The chemical problem at this site is that greasy and polar groups share one surface made of loops. A binder has to cover aromatic and aliphatic side chains while finding partners for the charges and backbone groups among them, which would otherwise be solvated by water.

The target was a BspA family leucine-rich repeat surface protein from an unclassified Campylobacter, possibly a single domain of it, and the binder was a 94-residue minibinder. All structures and binding effects here were computed, and none was tested experimentally.

Target sequence: MNTWDTGNVHDMSAMFYDCYSLNKKILFDTKNVKTMRNMFVDCRSFNQKLSFNTKNVEDFSGMFSGCKSLNQTFDFDMSSAKK

Starting binder: SSRRQRLAKLLPELIERKRQEAVAVLKRAGQPGNDEVIQAVVSFAKLRVRARRDGDSRDADRKKSSLEEIIENNPGLSELLQVIEEIDRRVDAV

Computed backbone of the complex, before any changes:
Amino acid sequence: MNTWDTGNVHDMSAMFYDCYSLNKKILFDTKNVKTMRNMFVDCRSFNQKLSFNTKNVEDFSGMFSGCKSLNQTFDFDMSSAKK
Amino acid sequence: SSRRQRLAKLLPELIERKRQEAVAVLKRAGQPGNDEVIQAVVSFAKLRVRARRDGDSRDADRKKSSLEEIIENNPGLSELLQVIEEIDRRVDAV
Repeated sequence: MNTWDTGNVHDMSAMFYDCYSLNKKILFDTKNVKTMRNMFVDCRSFNQKLSFNTKNVEDFSGMFSGCKSLNQTFDFDMSSAKK
Repeated sequence: SSRRQRLAKLLPELIERKRQEAVAVLKRAGQPGNDEVIQAVVSFAKLRVRARRDGDSRDADRKKSSLEEIIENNPGLSELLQVIEEIDRRVDAV
């Protein structure tokens, strides 16, 4: 699956908000992302592991709110988190 | 008819039309079947309708800015900006 070139993206807020049927691995390069606020809100079918580089992410608020099918453990680096 | 009713009637048609336009853009860019892009466009349509309906555009504005940043980093996808802007225009007309 082709993905967008995201290496220079800083803001992934709400990227998949209300994507009810999304259930595919997301392979974005997130090294420069500062916020993932609400990134997967109400992704009701989503149950995939994520391998995001979160070293620079400061805001994780609501990232998986409403992900009713999600049953994964995430080892996100939270060292920059402010929310 | 009320704006809320007109938005509810618009949304399924908007989603299907803009989904098809995004599929066509991806095909021209050599990326057929990039479902992540298609779902991000559909998500924007839903958020934009919600913003118009409810008077709170914060999530829709953030989503639009994120999409614009991604499109800027992917020159082969520049036509998606027109898809995003047409969503704004169609919703604002209601």

Each variant carried substitutions in the baseline, meaning the best binder up to that point.

## Variant 1: position 66

S to K at position 66 replaced a helix 3 serine that hydrogen-bonded to the side chain and backbone of target D11. The model suggested that this greatly hindered recognition of the target. No reliable pose emerged. Lysine could pair with aspartate in principle, but it was probably too long for this spot.

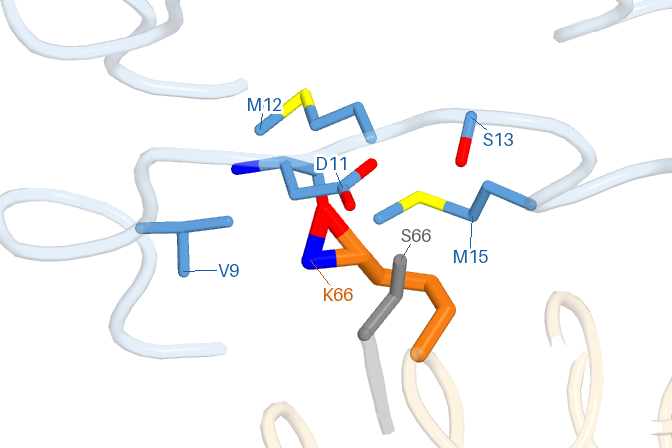
S to K at position 66 near target D11, M12 and S13, with the old side chain gray, the new one orange and target residues blue. Only one of the repeated predictions is pictured each time, with dashes for its possible hydrogen bonds; a bond that most other predictions lack is treated as absent in the text.

## Variant 2: positions 31 and 59

Q to F at position 31 came with D to I at position 59. The loop glutamine had rested against target N2, and the helix 3 aspartate had hydrogen-bonded to target N38. Versus the baseline, the pair was predicted to bind far better, and both were carried forward. Binder F31 now lay against target T3, and binder I59 against target Y17. Added nonpolar contact plausibly helped, but this variant could not apportion the credit.

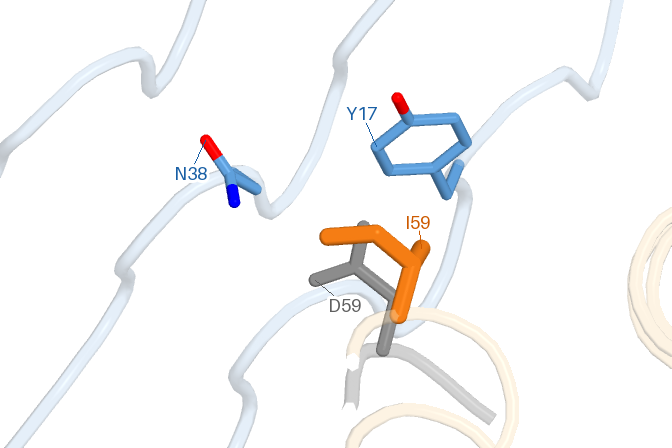
D to I at position 59, with target Y17 and N38.

## Variant 3: position 63

K to M at position 63 changed a helix 3 lysine that touched target A14 and hydrogen-bonded to the backbone of target M15 and Y17. The variant's predicted affinity decreased. Methionine contacted target A14 and M15 without those bonds, suggesting that the lysine's amine was useful for satisfying backbone carbonyls.

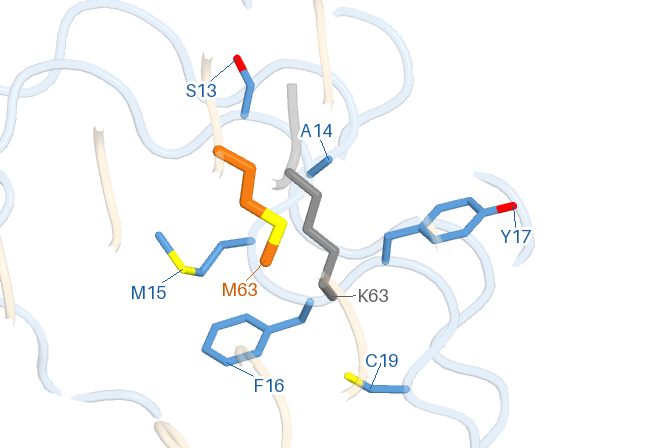
K to M at position 63, with target A14, M15 and Y17.

## Variant 4: position 69

E to D at position 69 shortened a helix 3 glutamate that lay against target V9 and H10, hydrogen-bonding to that histidine and to the backbone of target H10 and D11. Modeling suggested that recognition was strongly hindered. Aspartate kept the backbone bonds but lost the histidine side chain, so reach apparently mattered even with the charge unchanged.

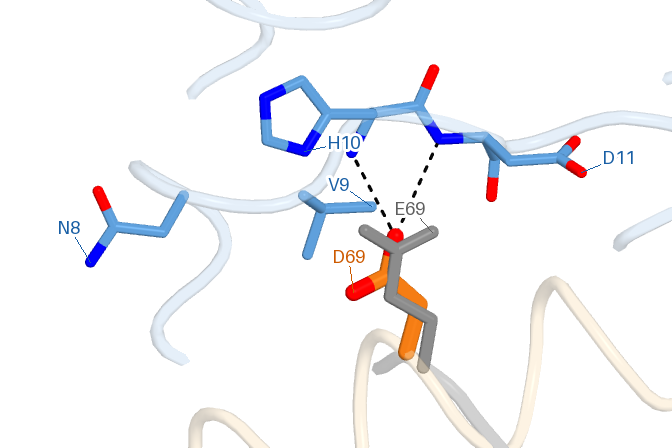
E to D at position 69, with target V9, H10 and D11.

## Variant 5: position 46

K to W at position 46 replaced a helix 2 lysine that had no consistent target contact in the baseline. Against that baseline, it was predicted to bind far worse. The complex could not be modeled with confidence, and the contacts did not explain the loss.

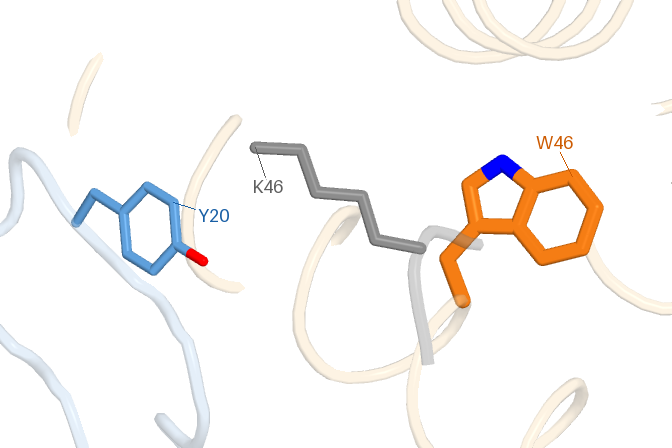
K to W at position 46, overlaid on the earlier design's pose, with target Y20.

## Variant 6: position 59

I to M at position 59 exchanged the isoleucine resting on target Y17. Computed affinity decreased sharply. Methionine touched target N38 instead, and binder R62 lost a salt bridge to target D11. The stiffer, branched isoleucine probably fitted the tyrosine ring better than a flexible chain did.

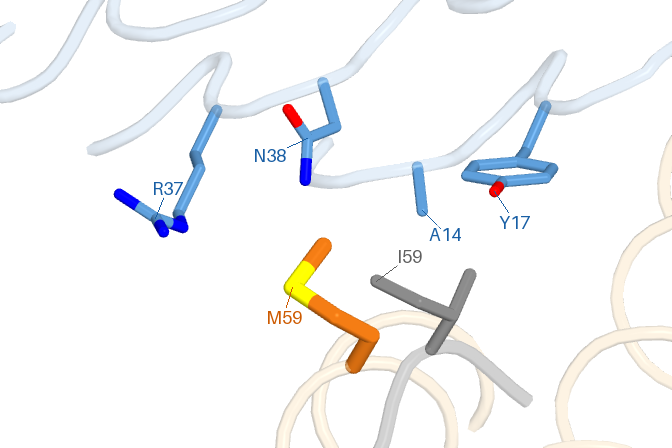
I to M at position 59, with target Y17, R37 and N38.

## Variant 7: position 74

N to H at position 74 altered a loop asparagine that contacted target W4 and D5 and hydrogen-bonded to the latter's backbone. The model pointed to much poorer recognition. It gave no trustworthy pose, though a ring may have been unable to reproduce the smaller amide's bonding geometry.

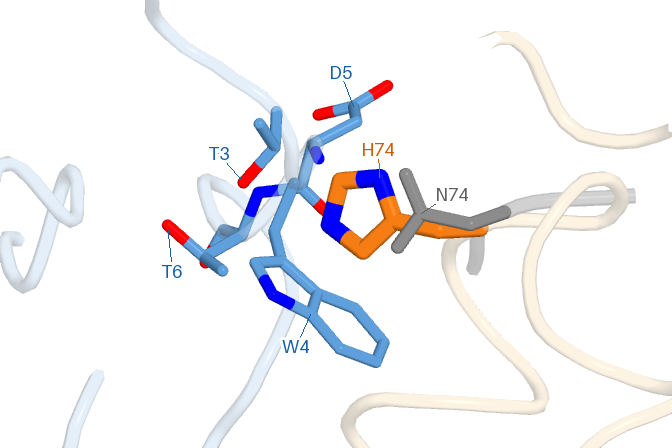
N to H at position 74, overlaid on the earlier design's pose, with target W4 and D5.

## Variant 8: position 70

I to L at position 70 moved the branch point of a helix 3 side chain nestled among target W4, T6, V9, M15 and F28. Versus the baseline, it was predicted to bind better, and it was kept. Leucine touched just target W4 and M15, while binder N34 gained a hydrogen bond to that tryptophan. Shape seemingly counted for more than breadth of contact.

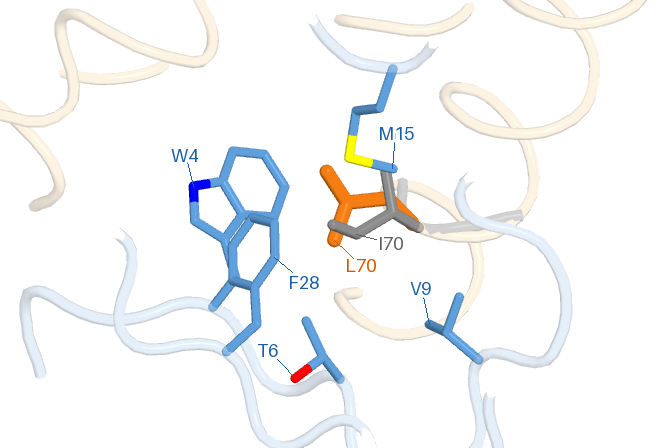
I to L at position 70, with target W4, V9, M15 and F28.

## Variant 9: position 36

E to L at position 36 replaced a helix 2 glutamate that lay along target F16, K24 and I26 and formed a salt bridge with the lysine. Predicted affinity fell steeply. Leucine contacted target N2, F16, I26 and F28, but the added hydrophobic contact apparently could not repay the lost charge pair.

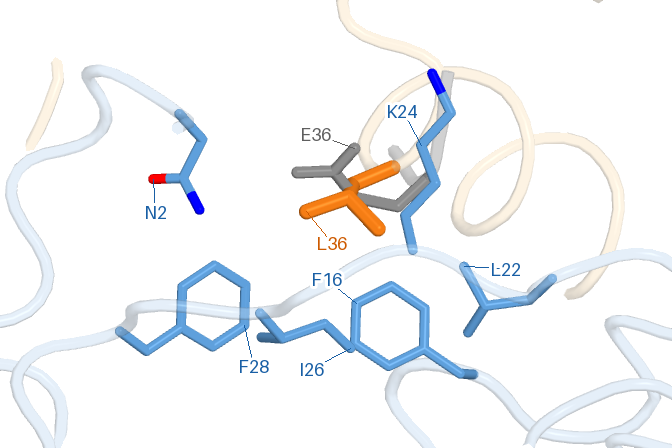
E to L at position 36, with target F16, K24, I26 and F28.

## Variant 10: position 36

E to K at position 36 reversed the charge of the same glutamate, the partner of target K24. The model suggested that this severely hindered recognition. No dependable pose was found, and repulsion between the lysines was a likely cause.

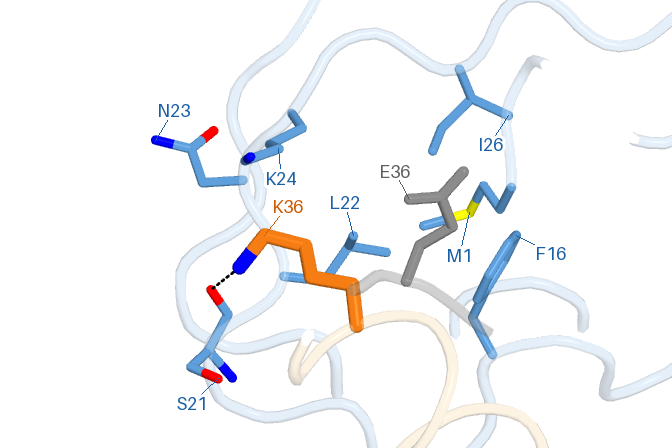
E to K at position 36, with target F16, K24 and I26.

## Variant 11: position 31

F to Q at position 31 restored the starting residue where phenylalanine now touched target T3 and W4. Compared with the baseline, it was expected to bind worse. Glutamine hydrogen-bonded to target T3 but gave up the tryptophan contact, which suggested that the aromatic ring contributed in its own right.

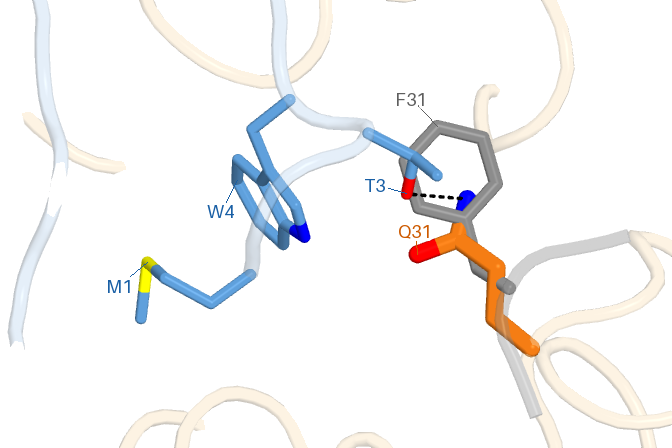
F to Q at position 31, with target M1, T3 and W4.

## Variant 12: position 73

N to V at position 73 changed a helix 3 asparagine that leaned on target V9. Modeled affinity decreased. Valine only grazed target D5, N8 and V9, and may have been a poor match for this partly polar patch.

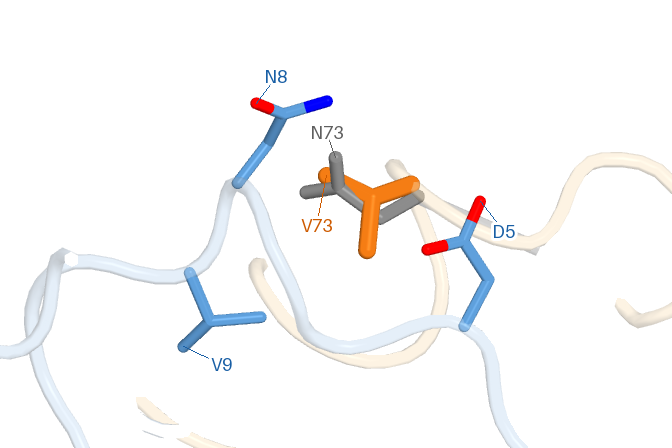
N to V at position 73, with target D5, N8 and V9.

## Variant 13: positions 31 and 70

F to Q at position 31 was combined with L to I at position 70. Both old residues touched target W4, with the phenylalanine also on target T3 and the leucine on target M15. The model indicated greatly hindered recognition. Glutamine merely brushed target T3 and W4, while isoleucine contacted target W4, V9 and M15. The loss exceeded that from glutamine alone, consistent with both positions contributing.

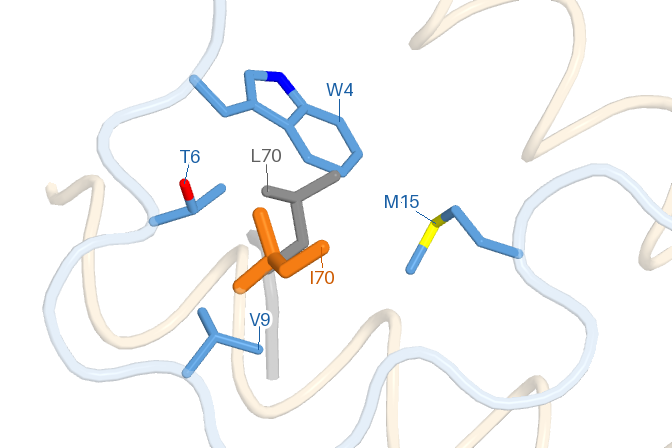
L to I at position 70, with target W4, V9 and M15.

## Variant 14: position 65

S to R at position 65 replaced a helix 3 serine in marginal contact with target D11. Versus the baseline, it was predicted to bind better, and it became the new baseline. Arginine also hardly touched that aspartate, so direct contact did not explain the gain. Longer-range attraction may have helped, as may shifts elsewhere, including a new hydrogen bond from binder D35 to target W4.

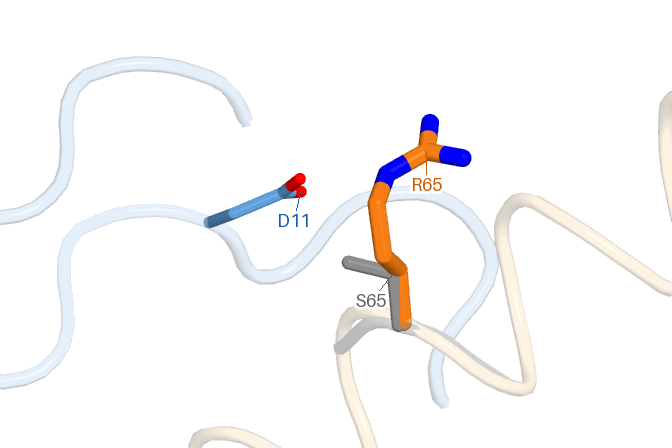
S to R at position 65, with target D11.

## Variant 15: position 73

N to L at position 73 swapped the asparagine beside target V9 for a nonpolar residue of similar shape. Predicted affinity decreased greatly. Leucine reached target N8 and V9, but hydrogen bonds to target N2 disappeared elsewhere. Taken with the valine result, this suggested a preference for a polar amide here.

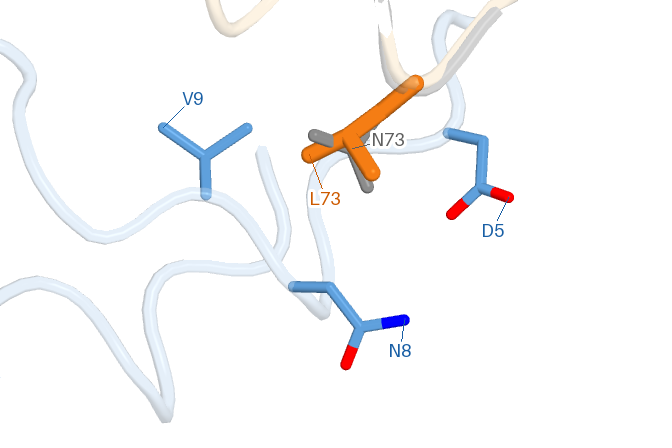
N to L at position 73, with target D5, N8 and V9.

## Variant 16: position 34

N to W at position 34 enlarged a loop residue whose backbone hydrogen-bonded to target K24. The model suggested that this hindered recognition. The new ring lay against target N2, T3 and W4, but binder G30 lost its bond to target N2, and binder D35 its hold on target W4. The bulk probably displaced more useful interactions than it added.

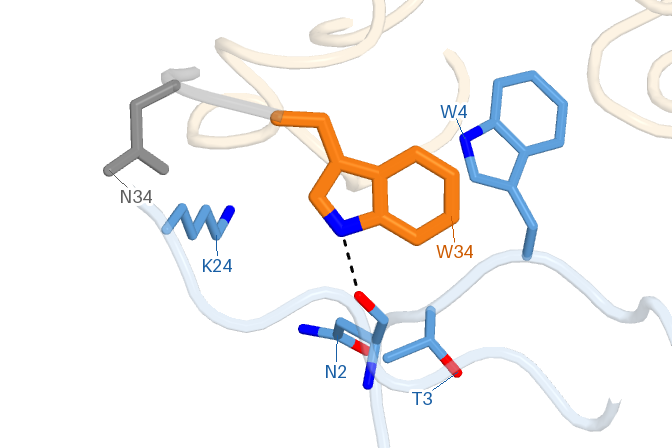
N to W at position 34, with target N2, T3, W4 and K24.

## Variant 17: position 36

E to M at position 36 put a neutral, unbranched chain in place of the glutamate contacting target F16, K24 and I26. Relative to the baseline, it was predicted to bind worse. Methionine touched target F16, I26 and F28, and as with leucine, the missing salt bridge was the likely cost.

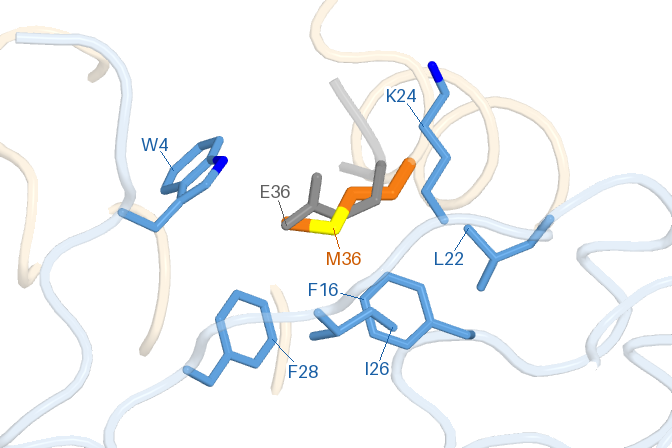
E to M at position 36, with target F16, K24, I26 and F28.

## What the predictions favored

The best design was variant 14, predicted to bind far better than the start through a confidently modeled interface. It carried Q to F at position 31, D to I at position 59, S to R at position 65 and I to L at position 70.

Final binder: SSRRQRLAKLLPELIERKRQEAVAVLKRAGFPGNDEVIQAVVSFAKLRVRARRDGDSRIADRKKRSLEELIENNPGLSELLQVIEEIDRRVDAV

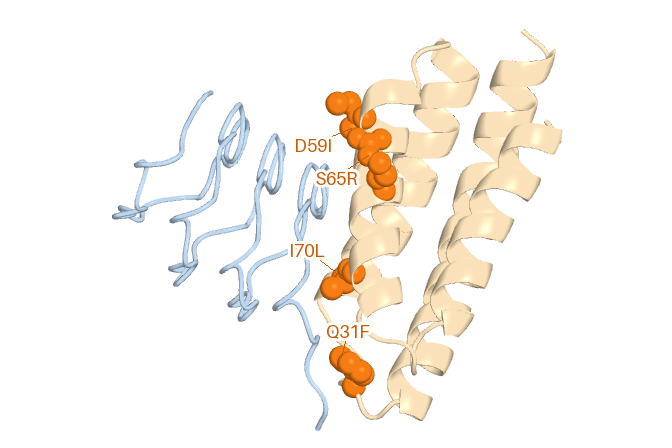
The whole final complex, with the target pale blue, the binder pale orange and side chains that differ from the start as orange spheres.

The predictions favored well-fitted hydrophobic side chains against the target's aromatics: binder F31 and L70 on target W4, and binder I59 on target Y17. Shape mattered, since isoleucine at position 70 and methionine at position 59 both fared worse. Arginine was preferred to serine at position 65, for less clear reasons.

They also favored keeping the surrounding polar residues. Binder E36 supplied an acid for target K24, binder K63 an amine for backbone carbonyls, and binder E69 a carboxylate long enough to reach the side chain of target H10. Small polar residues suited binder positions 66, 73 and 74.

The changes to avoid, by these predictions, were removing the charge at binder position 36 or 63, shortening the acid at 69, making 73 hydrophobic, and adding bulk at 34, 46, 66 or 74.